The target is the protein component of ribonuclease P from Aquificota, part of the enzyme that trims precursor tRNA. The site is a largely helical surface rich in lysine and glutamate, and the binder is an antibody Fv.

Target sequence: METLKSPYIRSLLKEGRLIKTDYMIALFRKNNLGRPRFAFIISRKFSKKAVDRNRTKRIIKEALRLYGETLKNMGYDIALIPKKNILGKKTQDLYRDIKLIEKKLEEDAEKIAD

Starting design: VH: QVQLQESGPGLVKPSETLSLTCTVSGFSISSFFWHWVRQAPGKGLEWLGVIYQNGNTHYNTPFTSRLTISVDTSKNQFSLKLSSVTAADTAVYYCARSAFSFFDHWGQGTLVTVSS VL: EIVLTQSPDFQSVTPKEKVTITCRASQSVFEFLHWYQQKPDQSPKLLIKHVSELVSGIPSRFSGSGSGTDFTLTINSLEAEDAATYYCQQENGGPFTFGQGTKLEIK

Folding the sequences together gives this model.
Amino acid sequence: METLKSPYIRSLLKEGRLIKTDYMIALFRKNNLGRPRFAFIISRKFSKKAVDRNRTKRIIKEALRLYGETLKNMGYDIALIPKKNILGKKTQDLYRDIKLIEKKLEEDAEKIAD
Amino acid sequence: QVQLQESGPGLVKPSETLSLTCTVSGFSISSFFWHWVRQAPGKGLEWLGVIYQNGNTHYNTPFTSRLTISVDTSKNQFSLKLSSVTAADTAVYYCARSAFSFFDHWGQGTLVTVSS
Amino acid sequence: EIVLTQSPDFQSVTPKEKVTITCRASQSVFEFLHWYQQKPDQSPKLLIKHVSELVSGIPSRFSGSGSGTDFTLTINSLEAEDAATYYCQQENGGPFTFGQGTKLEIK
């Protein structure tokens, strides 16, 4: 899973399109690479406990691996920002979140094709 | 207008390889996802597989050992090869486009009969 | 794999009547369920996406509803040209799958 570099993160957070899902916020923008790049924005504002931040990153990555086949095959830069209500959730609880992000990217792709 | 058109032999002998091409016009095959779907006579629709814009593929489980989907971006075409065919592979074969979850454009379909 | 089961398999219908076709998923597909119409000797045509979003150019007599595992396609005042086979489709959690189809015939 390719990681988005700092300058692209700042640009994406400022200019990207926003999607709210049940347990996270996504910001996205089409790239010209034919492959995705991800940023996981998990700060001390989200949780002061490193164990929480590391676990949250792990379950989001695992949800992308299990449920995000389309995301992994699209040419988009994507920043994922967990909401506090993700604490205590499991990987499978993120299924709908991943699919909603994919749906929004689908809508964006169709709009750009017009 | 986005248009998809299937082409290839309408008759294939048992144990041989079924080979079809879908020609896309009015849209670049380097974007979106490209699918093959078939329909046996008098039966329902069966999804065979997809090739993504990055060249990766995903095949329906019963076909993983026999199916190959490939793309030729210079010709704006993608293709289907189904090896070791039997009479059960007789069907109308459709190519289709998706951005992700639904098929927004379909080819006209081409009947392939597997017979001696 | 998620199995989609449609009901009924066949329905003989009179013009102007309300027609209801159901689709049941073996697991929740949330709102990620789509409907197609296939007229005799034609390709499938997307009718409704994401349960209830009517595709541009599709007559307003068509509507969709449901969530989770239970979905319905409704034709509020059937017209003769609506004689076709209707399919539901999903892609959640794996391969794309279709329901087995519901054929509508005019009495």
């Amino acid at each position: 899973m390719e990681t988005l570099k700092s300058p692209y993160i700042r640009s994406l957070l400022k200019e990207g399109r926003l999607i709210k899902t049940d347990y996270m916020i996504a910001l996205f923008r089409k790239n010209n690479l034919g492959r995705p790049r991800f940023a996981f924005i998990i700060s001390r504002k989200f949780s002061k406990k490193a164990v929480d931040r590391n676990r949250t990153k792990r379950i989001i990555k695992e949800a992308l691996r299990l449920y995000g086949e389309t995301l992994k095959n699209m040419g988009y830069d994507i920043a994922l920002i967990p909401k506090k209500n993700i604490l205590g959730k499991k990987t499978q609880d993120l299924y709908r979140d991943i699919k909603l992000i994919e749906k929004k990217l689908e809508e964006d792709a169709e709009k750009i094709a017009d | 207008q986005v248009q998809l058109q299937e082409s290839g032999p309408g008759l294939v002998k048992p144990s041989e390889t079924l080979s079809l091409t879908c020609t896309v016009s009015g849209f670049s095959i380097s974007s979106f996802f490209w699918h093959w779907v078939r329909q046996a006579p008098g039966k329902g629709l069966e999804w065979l597989g997809v090739i993504y814009q990055n060249g990766n593929t995903h095949y329906n489980t019963p076909f993983t050992s026999r199916l190959t989907i490939s793309v030729d971006t210079s010709k704006n075409q993608f293709s289907l090869k189904l090896s070791s065919v039997t009479a059960a592979d007789t069907a109308v074969y459709y190519c289709a486009r998706s951005a992700f979850s639904f098929f927004d454009h379909w080819g006209q379909g081409t009947l392939v009969t597997v017979s001696s | 794999e998620i199995v989609l089961t449609q009901s009924p398999d066949f329905q003989s219908v009179t013009p102007k009547e309300k027609v209801t076709i159901t689709c049941r998923a073996s697991q929740s597909v949330f709102e990620f369920l789509h409907w197609y119409q296939q007229k005799p000797d034609q390709s499938p045509k997307l009718l409704i996406k994401h349960v209830s979003e009517l595709v541009s150019g599709i007559p307003s007599r068509f509507s969709g509803s449901g969530s989770g595992t239970d979905f319905t396609l409704t034709i509020n005042s059937l017209e003769a040209e609506d004689a076709a086979t209707y399919y539901c489709q999903q892609e959640n959690g794996g391969p794309f799958t279709f329901g087995q189809g519901t054929k509508l015939e005019i009495k």

All structures and binding outcomes here are computed predictions, not measurements. The prefixes H: and L: mark the binder's heavy and light chains, and unprefixed residues belong to the target. Numbering is sequential along each chain. Each variant is made from, and compared with, the best design so far, called the reference.

## Variant 1: L:H50K

L:His50 in CDR-L2 rests against Lys103. With lysine in its place, the design ranks lower and is set aside. No reliable pose emerges, possibly because the new positive charge repels Lys103.

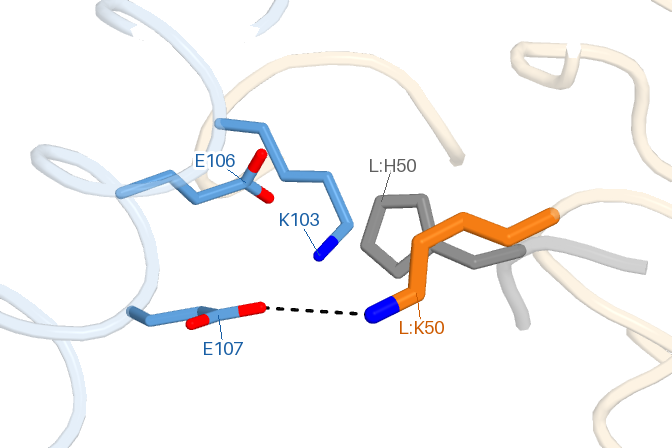
L:H50K near Lys103, Glu106 and Glu107, with the old side chain gray, the new one orange and target residues blue. In every panel, a dashed line is a polar contact in that particular model; the text goes by what most predictions agree on, which may be fewer bonds.

## Variant 2: H:F102Y

H:Phe102 in CDR-H3 lies against Glu106 and Glu110. Tyrosine is predicted to improve binding, and this variant becomes the reference. The ring stays on Glu106 while the residue now hydrogen-bonds to Glu110, suggesting that the added hydroxyl suits this acidic patch.

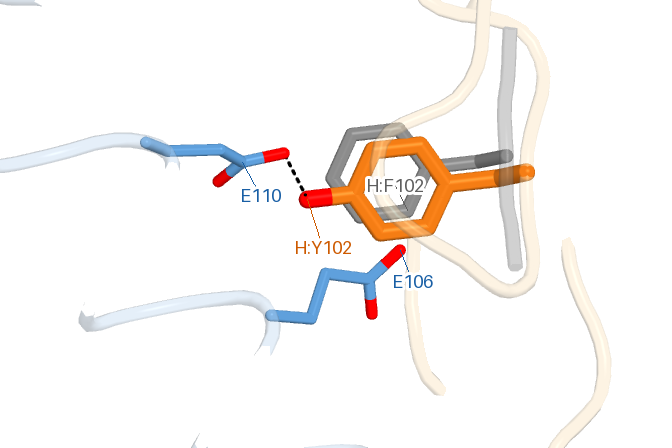
H:F102Y beside Glu106 and Glu110.

## Variant 3: L:N92M

L:Asn92 in CDR-L3 touches Tyr95 and hydrogen-bonds to it. Methionine ranks about the same and is not adopted. It keeps the contact without the hydrogen bond, so that bond may be dispensable or offset by nonpolar packing.

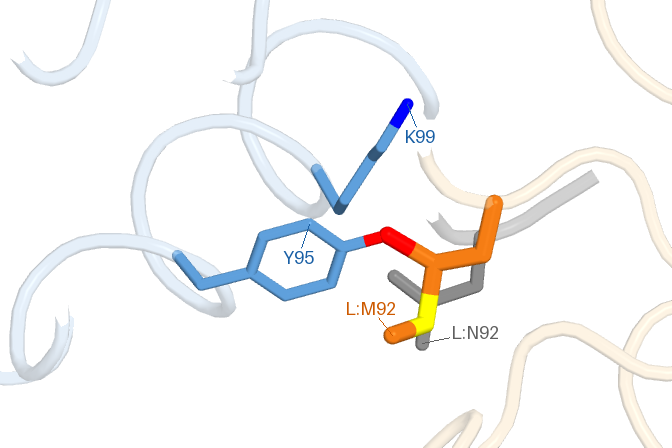
L:N92M with Tyr95 and Lys99.

## Variant 4: L:G94L

L:Gly94 in CDR-L3 has no consistent contact with the target. Leucine brings a large predicted loss, and glycine stays. The complex cannot be modelled with confidence; the loop may need glycine's backbone freedom or lack room for a side chain.

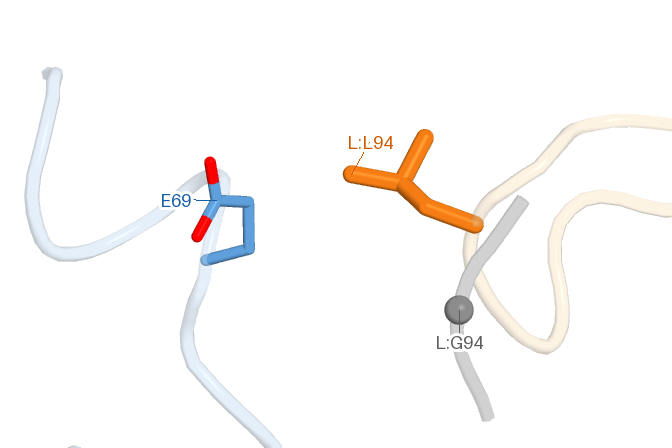
L:G94L near Glu69.

## Variant 5: H:F100L

H:Phe100 in CDR-H3 sits among Thr70, Glu102 and Glu106, with a backbone hydrogen bond to Glu106. Leucine leaves the ranking essentially unchanged, so the reference stands. It preserves these contacts and adds Met74, which suggests that a hydrophobic side chain here need not be aromatic. Among other shifts, H:Asn54 gains a hydrogen bond to the Gly34 backbone and H:Tyr52 loses one to Glu69.

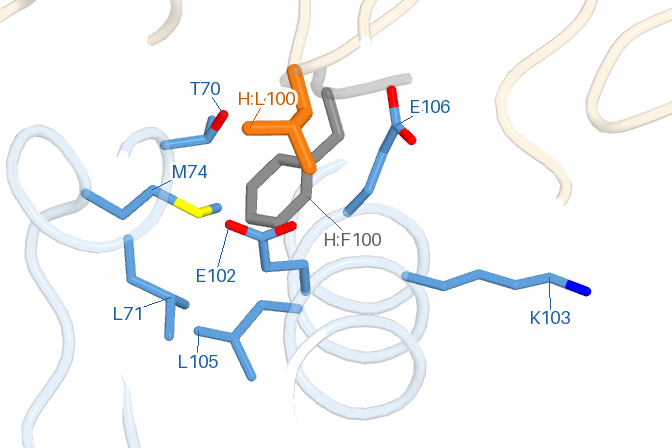
H:F100L among Thr70, Met74, Glu102 and Glu106.

## Variant 6: L:F30E

L:Phe30 in CDR-L1 leans on Tyr95 and Arg96. The glutamate variant comes out far behind in the prediction and is dropped. It has no dependable pose, and any attraction to Arg96 apparently fails to replace the ring's broad nonpolar surface.

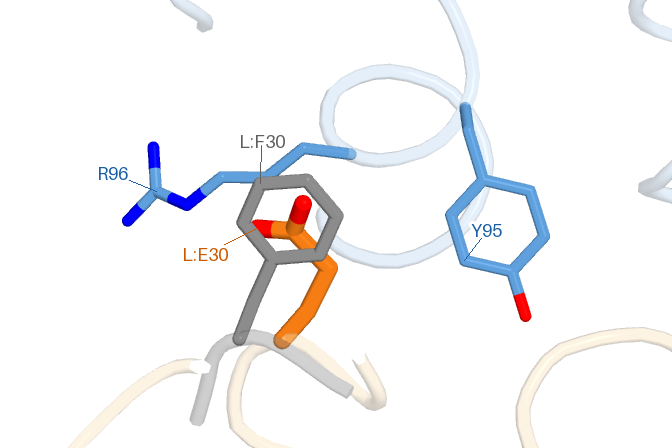
L:F30E laid onto the earlier design's pose, beside Tyr95 and Arg96.

## Variant 7: H:Y52V

H:Tyr52 in CDR-H2 contacts Glu69 and Asn73, hydrogen-bonding to the former. Valine is expected to reduce affinity sharply and is rejected. The binder's placement becomes uncertain, probably because a short, branched side chain cannot reach the surface that the ring covers.

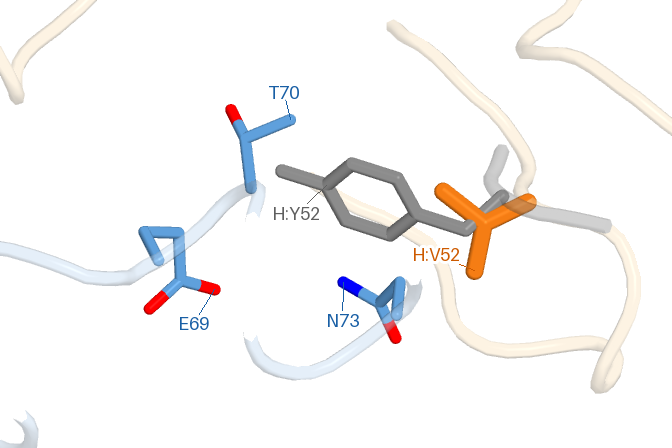
H:Y52V with Glu69, Thr70 and Asn73.

## Variant 8: H:F100L, H:S101G and L:F30L

H:Phe100 touches Thr70, Glu102 and Glu106, its neighbour H:Ser101 hydrogen-bonds to Glu106 through both backbone and side chain, and L:Phe30 meets Tyr95 and Arg96. Together the mutations rank far lower and are discarded. No trustworthy pose is found. Since H:F100L alone is neutral, suspicion falls on the lost serine hydroxyl or light-chain ring, but their effects cannot be separated.

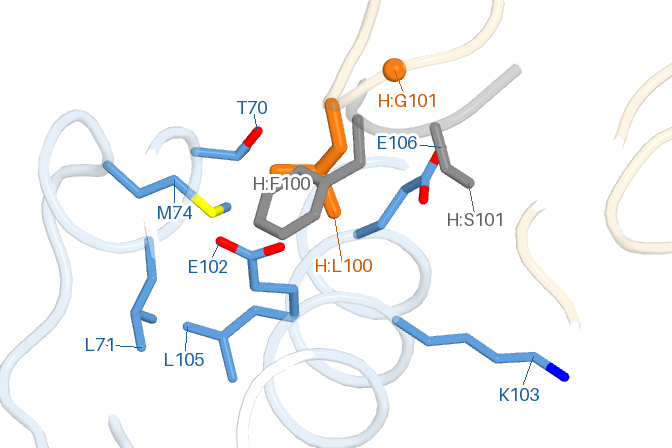
H:F100L and H:S101G near Thr70, Met74, Glu102 and Glu106.

## Variant 9: L:N92W

Tryptophan replaces L:Asn92, the hydrogen-bond partner of Tyr95. The mutation is predicted to impair binding severely and is not kept. The model settles on no clear complex. Because flexible methionine is tolerated, the rigid bulk of the indole is a likelier cause than the missing hydrogen bond.

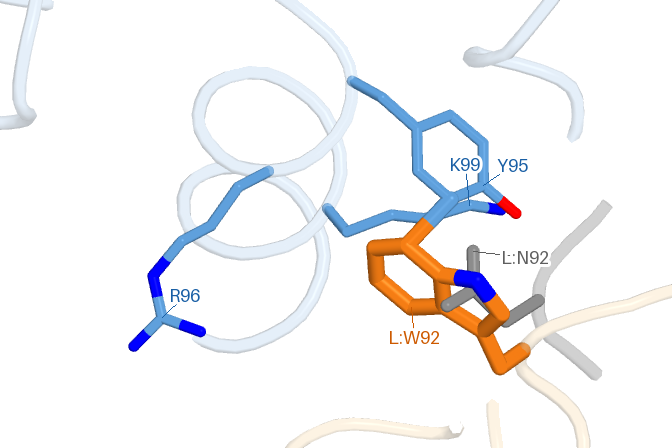
L:N92W beside Tyr95, Arg96 and Lys99.

## Variant 10: H:N56F

H:Asn56 in CDR-H2 forms a hydrogen bond with Asn73. Phenylalanine ranks far lower, leaving the reference unchanged. The pose is unresolved, but the ring cannot make that bond and may crowd this polar contact.

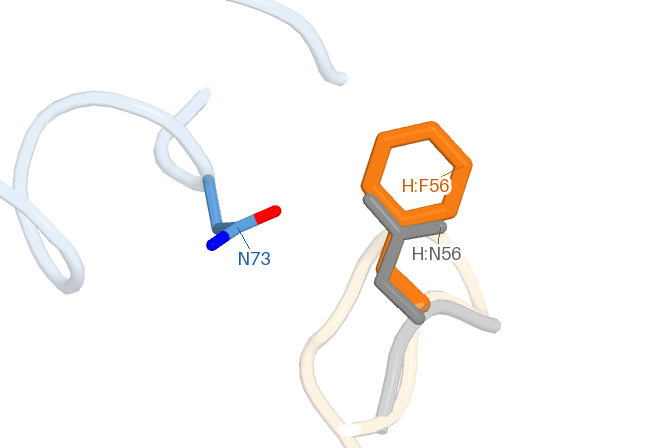
H:N56F next to Asn73.

## Variant 11: H:Q53E

H:Gln53 in CDR-H2 only grazes Asn73, Met74 and Gly75. Glutamate is expected to enhance affinity and joins H:F102Y in the reference. It forms a salt bridge with Lys30, touches Gly34 and hydrogen-bonds to the Gly75 backbone. The new charge pair, made with almost no change in size, plausibly outweighs the contacts lost between H:Tyr52 and Glu69 and between H:Asn56 and Asn73.

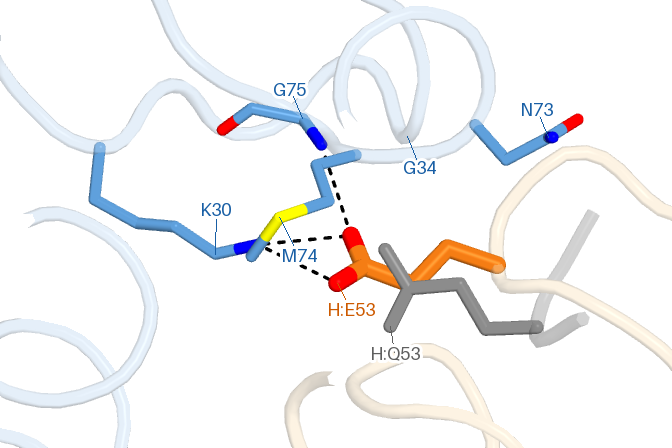
H:Q53E with Lys30, Gly34, Asn73, Met74 and Gly75.

## Variant 12: L:G94L

In the updated reference, L:Gly94 still makes no stable target contact. Leucine again falls far behind in the prediction and is left out. As before, no credible pose results, consistent with a constraint on the shape of CDR-L3 that the heavy-chain change does not relieve.

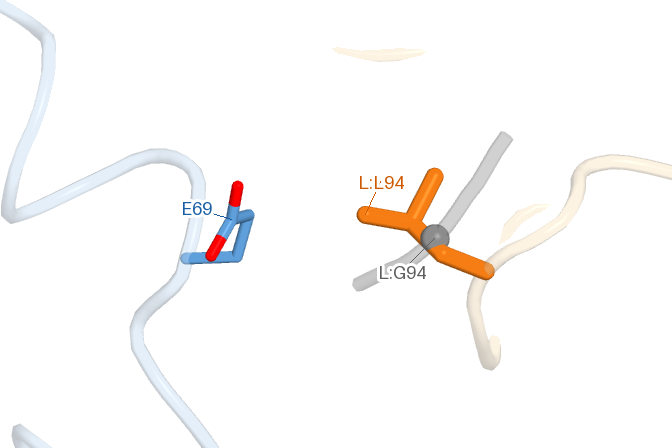
L:G94L in the vicinity of Glu69.

## Variant 13: H:S31D

H:Ser31 in CDR-H1 has no regular partner on the target. Aspartate gives a predicted loss, so serine remains. The new residue finds no partner either, while H:Phe32 loses Glu110, H:Glu53 loses its bond to Gly75 and L:Phe30 gains Lys103. The effect may be indirect, as no contact at the mutated position explains it.

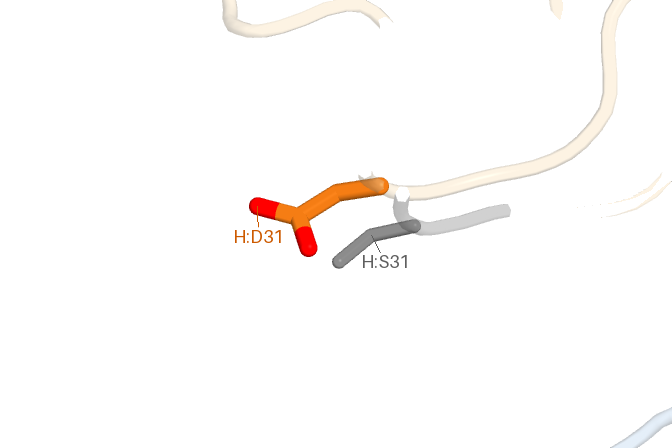
H:S31D, with no target residue close enough to be drawn.

## Variant 14: L:F30W

L:Phe30 now lies against Lys99 and Leu100. Tryptophan ranks lower and is not carried forward. It retains both contacts and also reaches Tyr95 and Lys103, but L:Glu91 loses a hydrogen bond to Thr70. The larger ring may shift the light chain enough to cost more than the wider contact gains.

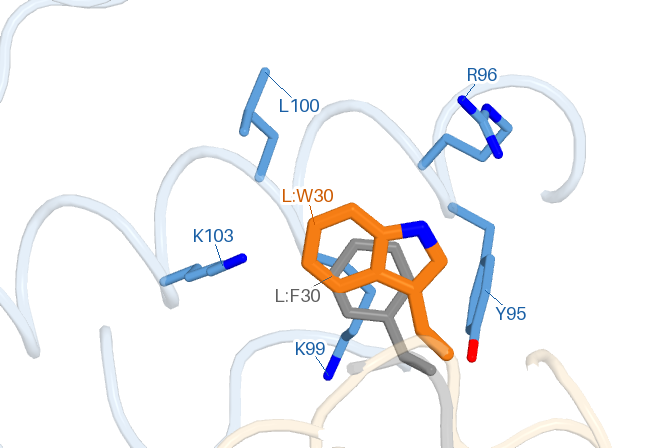
L:F30W among Tyr95, Arg96, Lys99, Leu100 and Lys103.

## Variant 15: H:S101Y

H:Ser101 holds Glu106 through its backbone and hydroxyl. A large predicted loss follows the change to tyrosine, and serine is retained. The binder cannot be placed reliably. The ring probably does not fit, and its hydroxyl would lie too far out to reproduce the serine's bond.

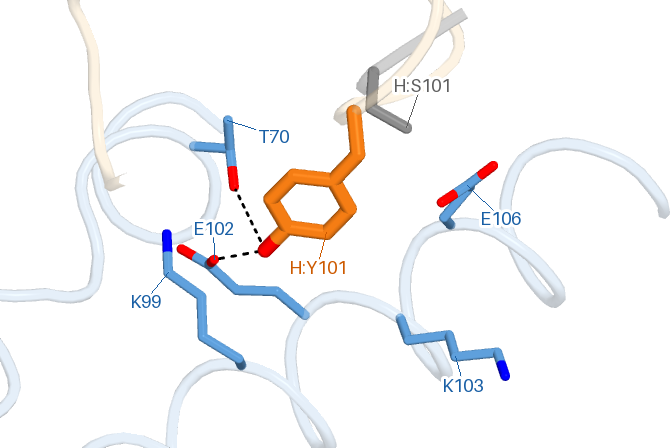
H:S101Y with Thr70, Lys99, Glu102, Lys103 and Glu106.

## Variant 16: H:Y52F, H:F100L and L:F96W

In the reference, H:Tyr52 touches only Asn73, H:Phe100 contacts Thr70, Met74, Glu102 and Glu106, and L:Phe96 in CDR-L3 has no persistent target contact. The combination comes out far ahead in the prediction and becomes the reference.

H:Phe52 and H:Leu100 keep their predecessors' contacts, while L:Trp96 reaches Thr70. L:Glu91 also packs against Thr70 and H:Asn54 bonds to the Gly34 backbone, although the hydrogen bonds from H:Glu53 to Gly75 and from H:Tyr102 to Glu110 disappear. Fuller packing around Thr70 is a plausible explanation, but no single mutation can be credited.

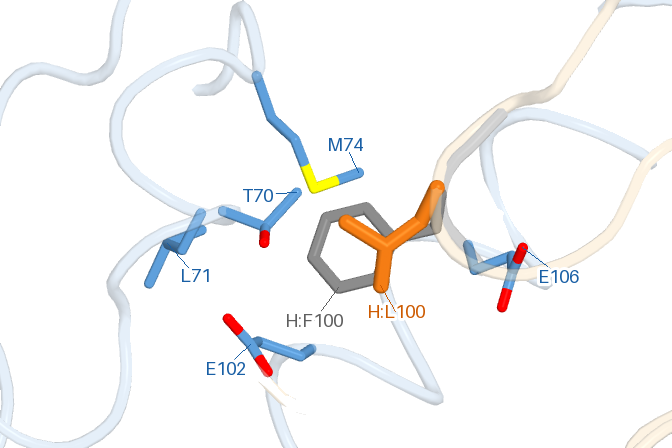
H:F100L beside Thr70, Leu71, Met74, Glu102 and Glu106.

## Variant 17: L:F32E

L:Phe32 in CDR-L1 covers Lys99, Glu102 and Lys103. Glutamate is predicted to impair binding greatly and is rejected. No convincing pose remains. The ring likely packs along the hydrocarbon stems of these side chains, whereas a carboxylate gives up that surface and may repel Glu102.

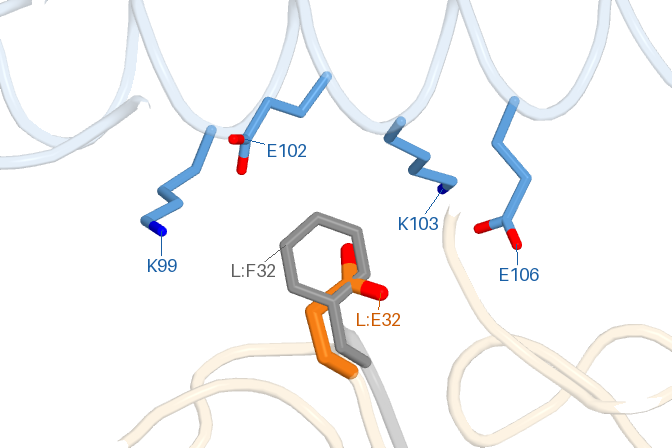
L:F32E laid onto the earlier design's pose, with Lys99, Glu102, Lys103 and Glu106.

## Final design and target preferences

The best design is variant 16, which ranks far higher than the start and carries H:Y52F, H:Q53E, H:F100L, H:F102Y and L:F96W.

Final sequence: VH: QVQLQESGPGLVKPSETLSLTCTVSGFSISSFFWHWVRQAPGKGLEWLGVIFENGNTHYNTPFTSRLTISVDTSKNQFSLKLSSVTAADTAVYYCARSALSYFDHWGQGTLVTVSS VL: EIVLTQSPDFQSVTPKEKVTITCRASQSVFEFLHWYQQKPDQSPKLLIKHVSELVSGIPSRFSGSGSGTDFTLTINSLEAEDAATYYCQQENGGPWTFGQGTKLEIK

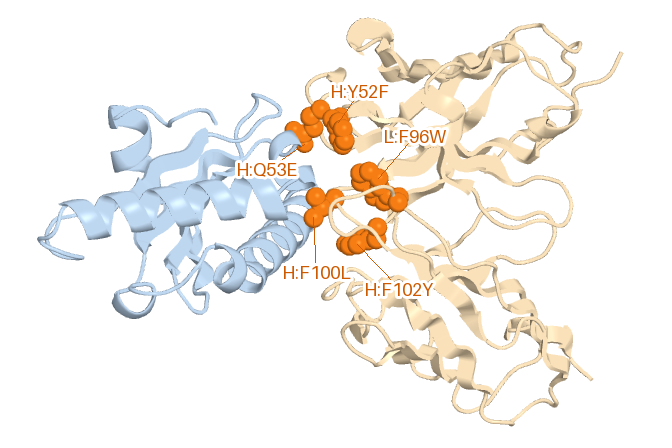
The whole final complex, with the target pale blue, the binder pale orange and side chains that differ from the start as orange spheres.

The predictions favor a CDR-H3 anchored on Glu106 by backbone hydrogen bonds, with leucine or phenylalanine at H:100, a small serine at H:101 and tyrosine at H:102. In CDR-H2 they favor an aromatic ring at H:52 against Asn73 and glutamate at H:53 opposite Lys30. On the light chain, phenylalanines at L:30 and L:32 suit the surface around Lys99 and Lys103, and tryptophan at L:96 against Thr70 belongs to the best combination.

They disfavor replacing either CDR-L1 ring with glutamate, despite the basic residues nearby, and adding charge through L:H50K or H:S31D. Extra bulk also fares poorly: tryptophan at L:30 or L:92, leucine at L:94, phenylalanine at H:56 and tyrosine at H:101. Although the site is highly charged, the modelled interface relies heavily on well-fitted rings, and added charge helps only in the one case where it finds a partner without sacrificing a ring.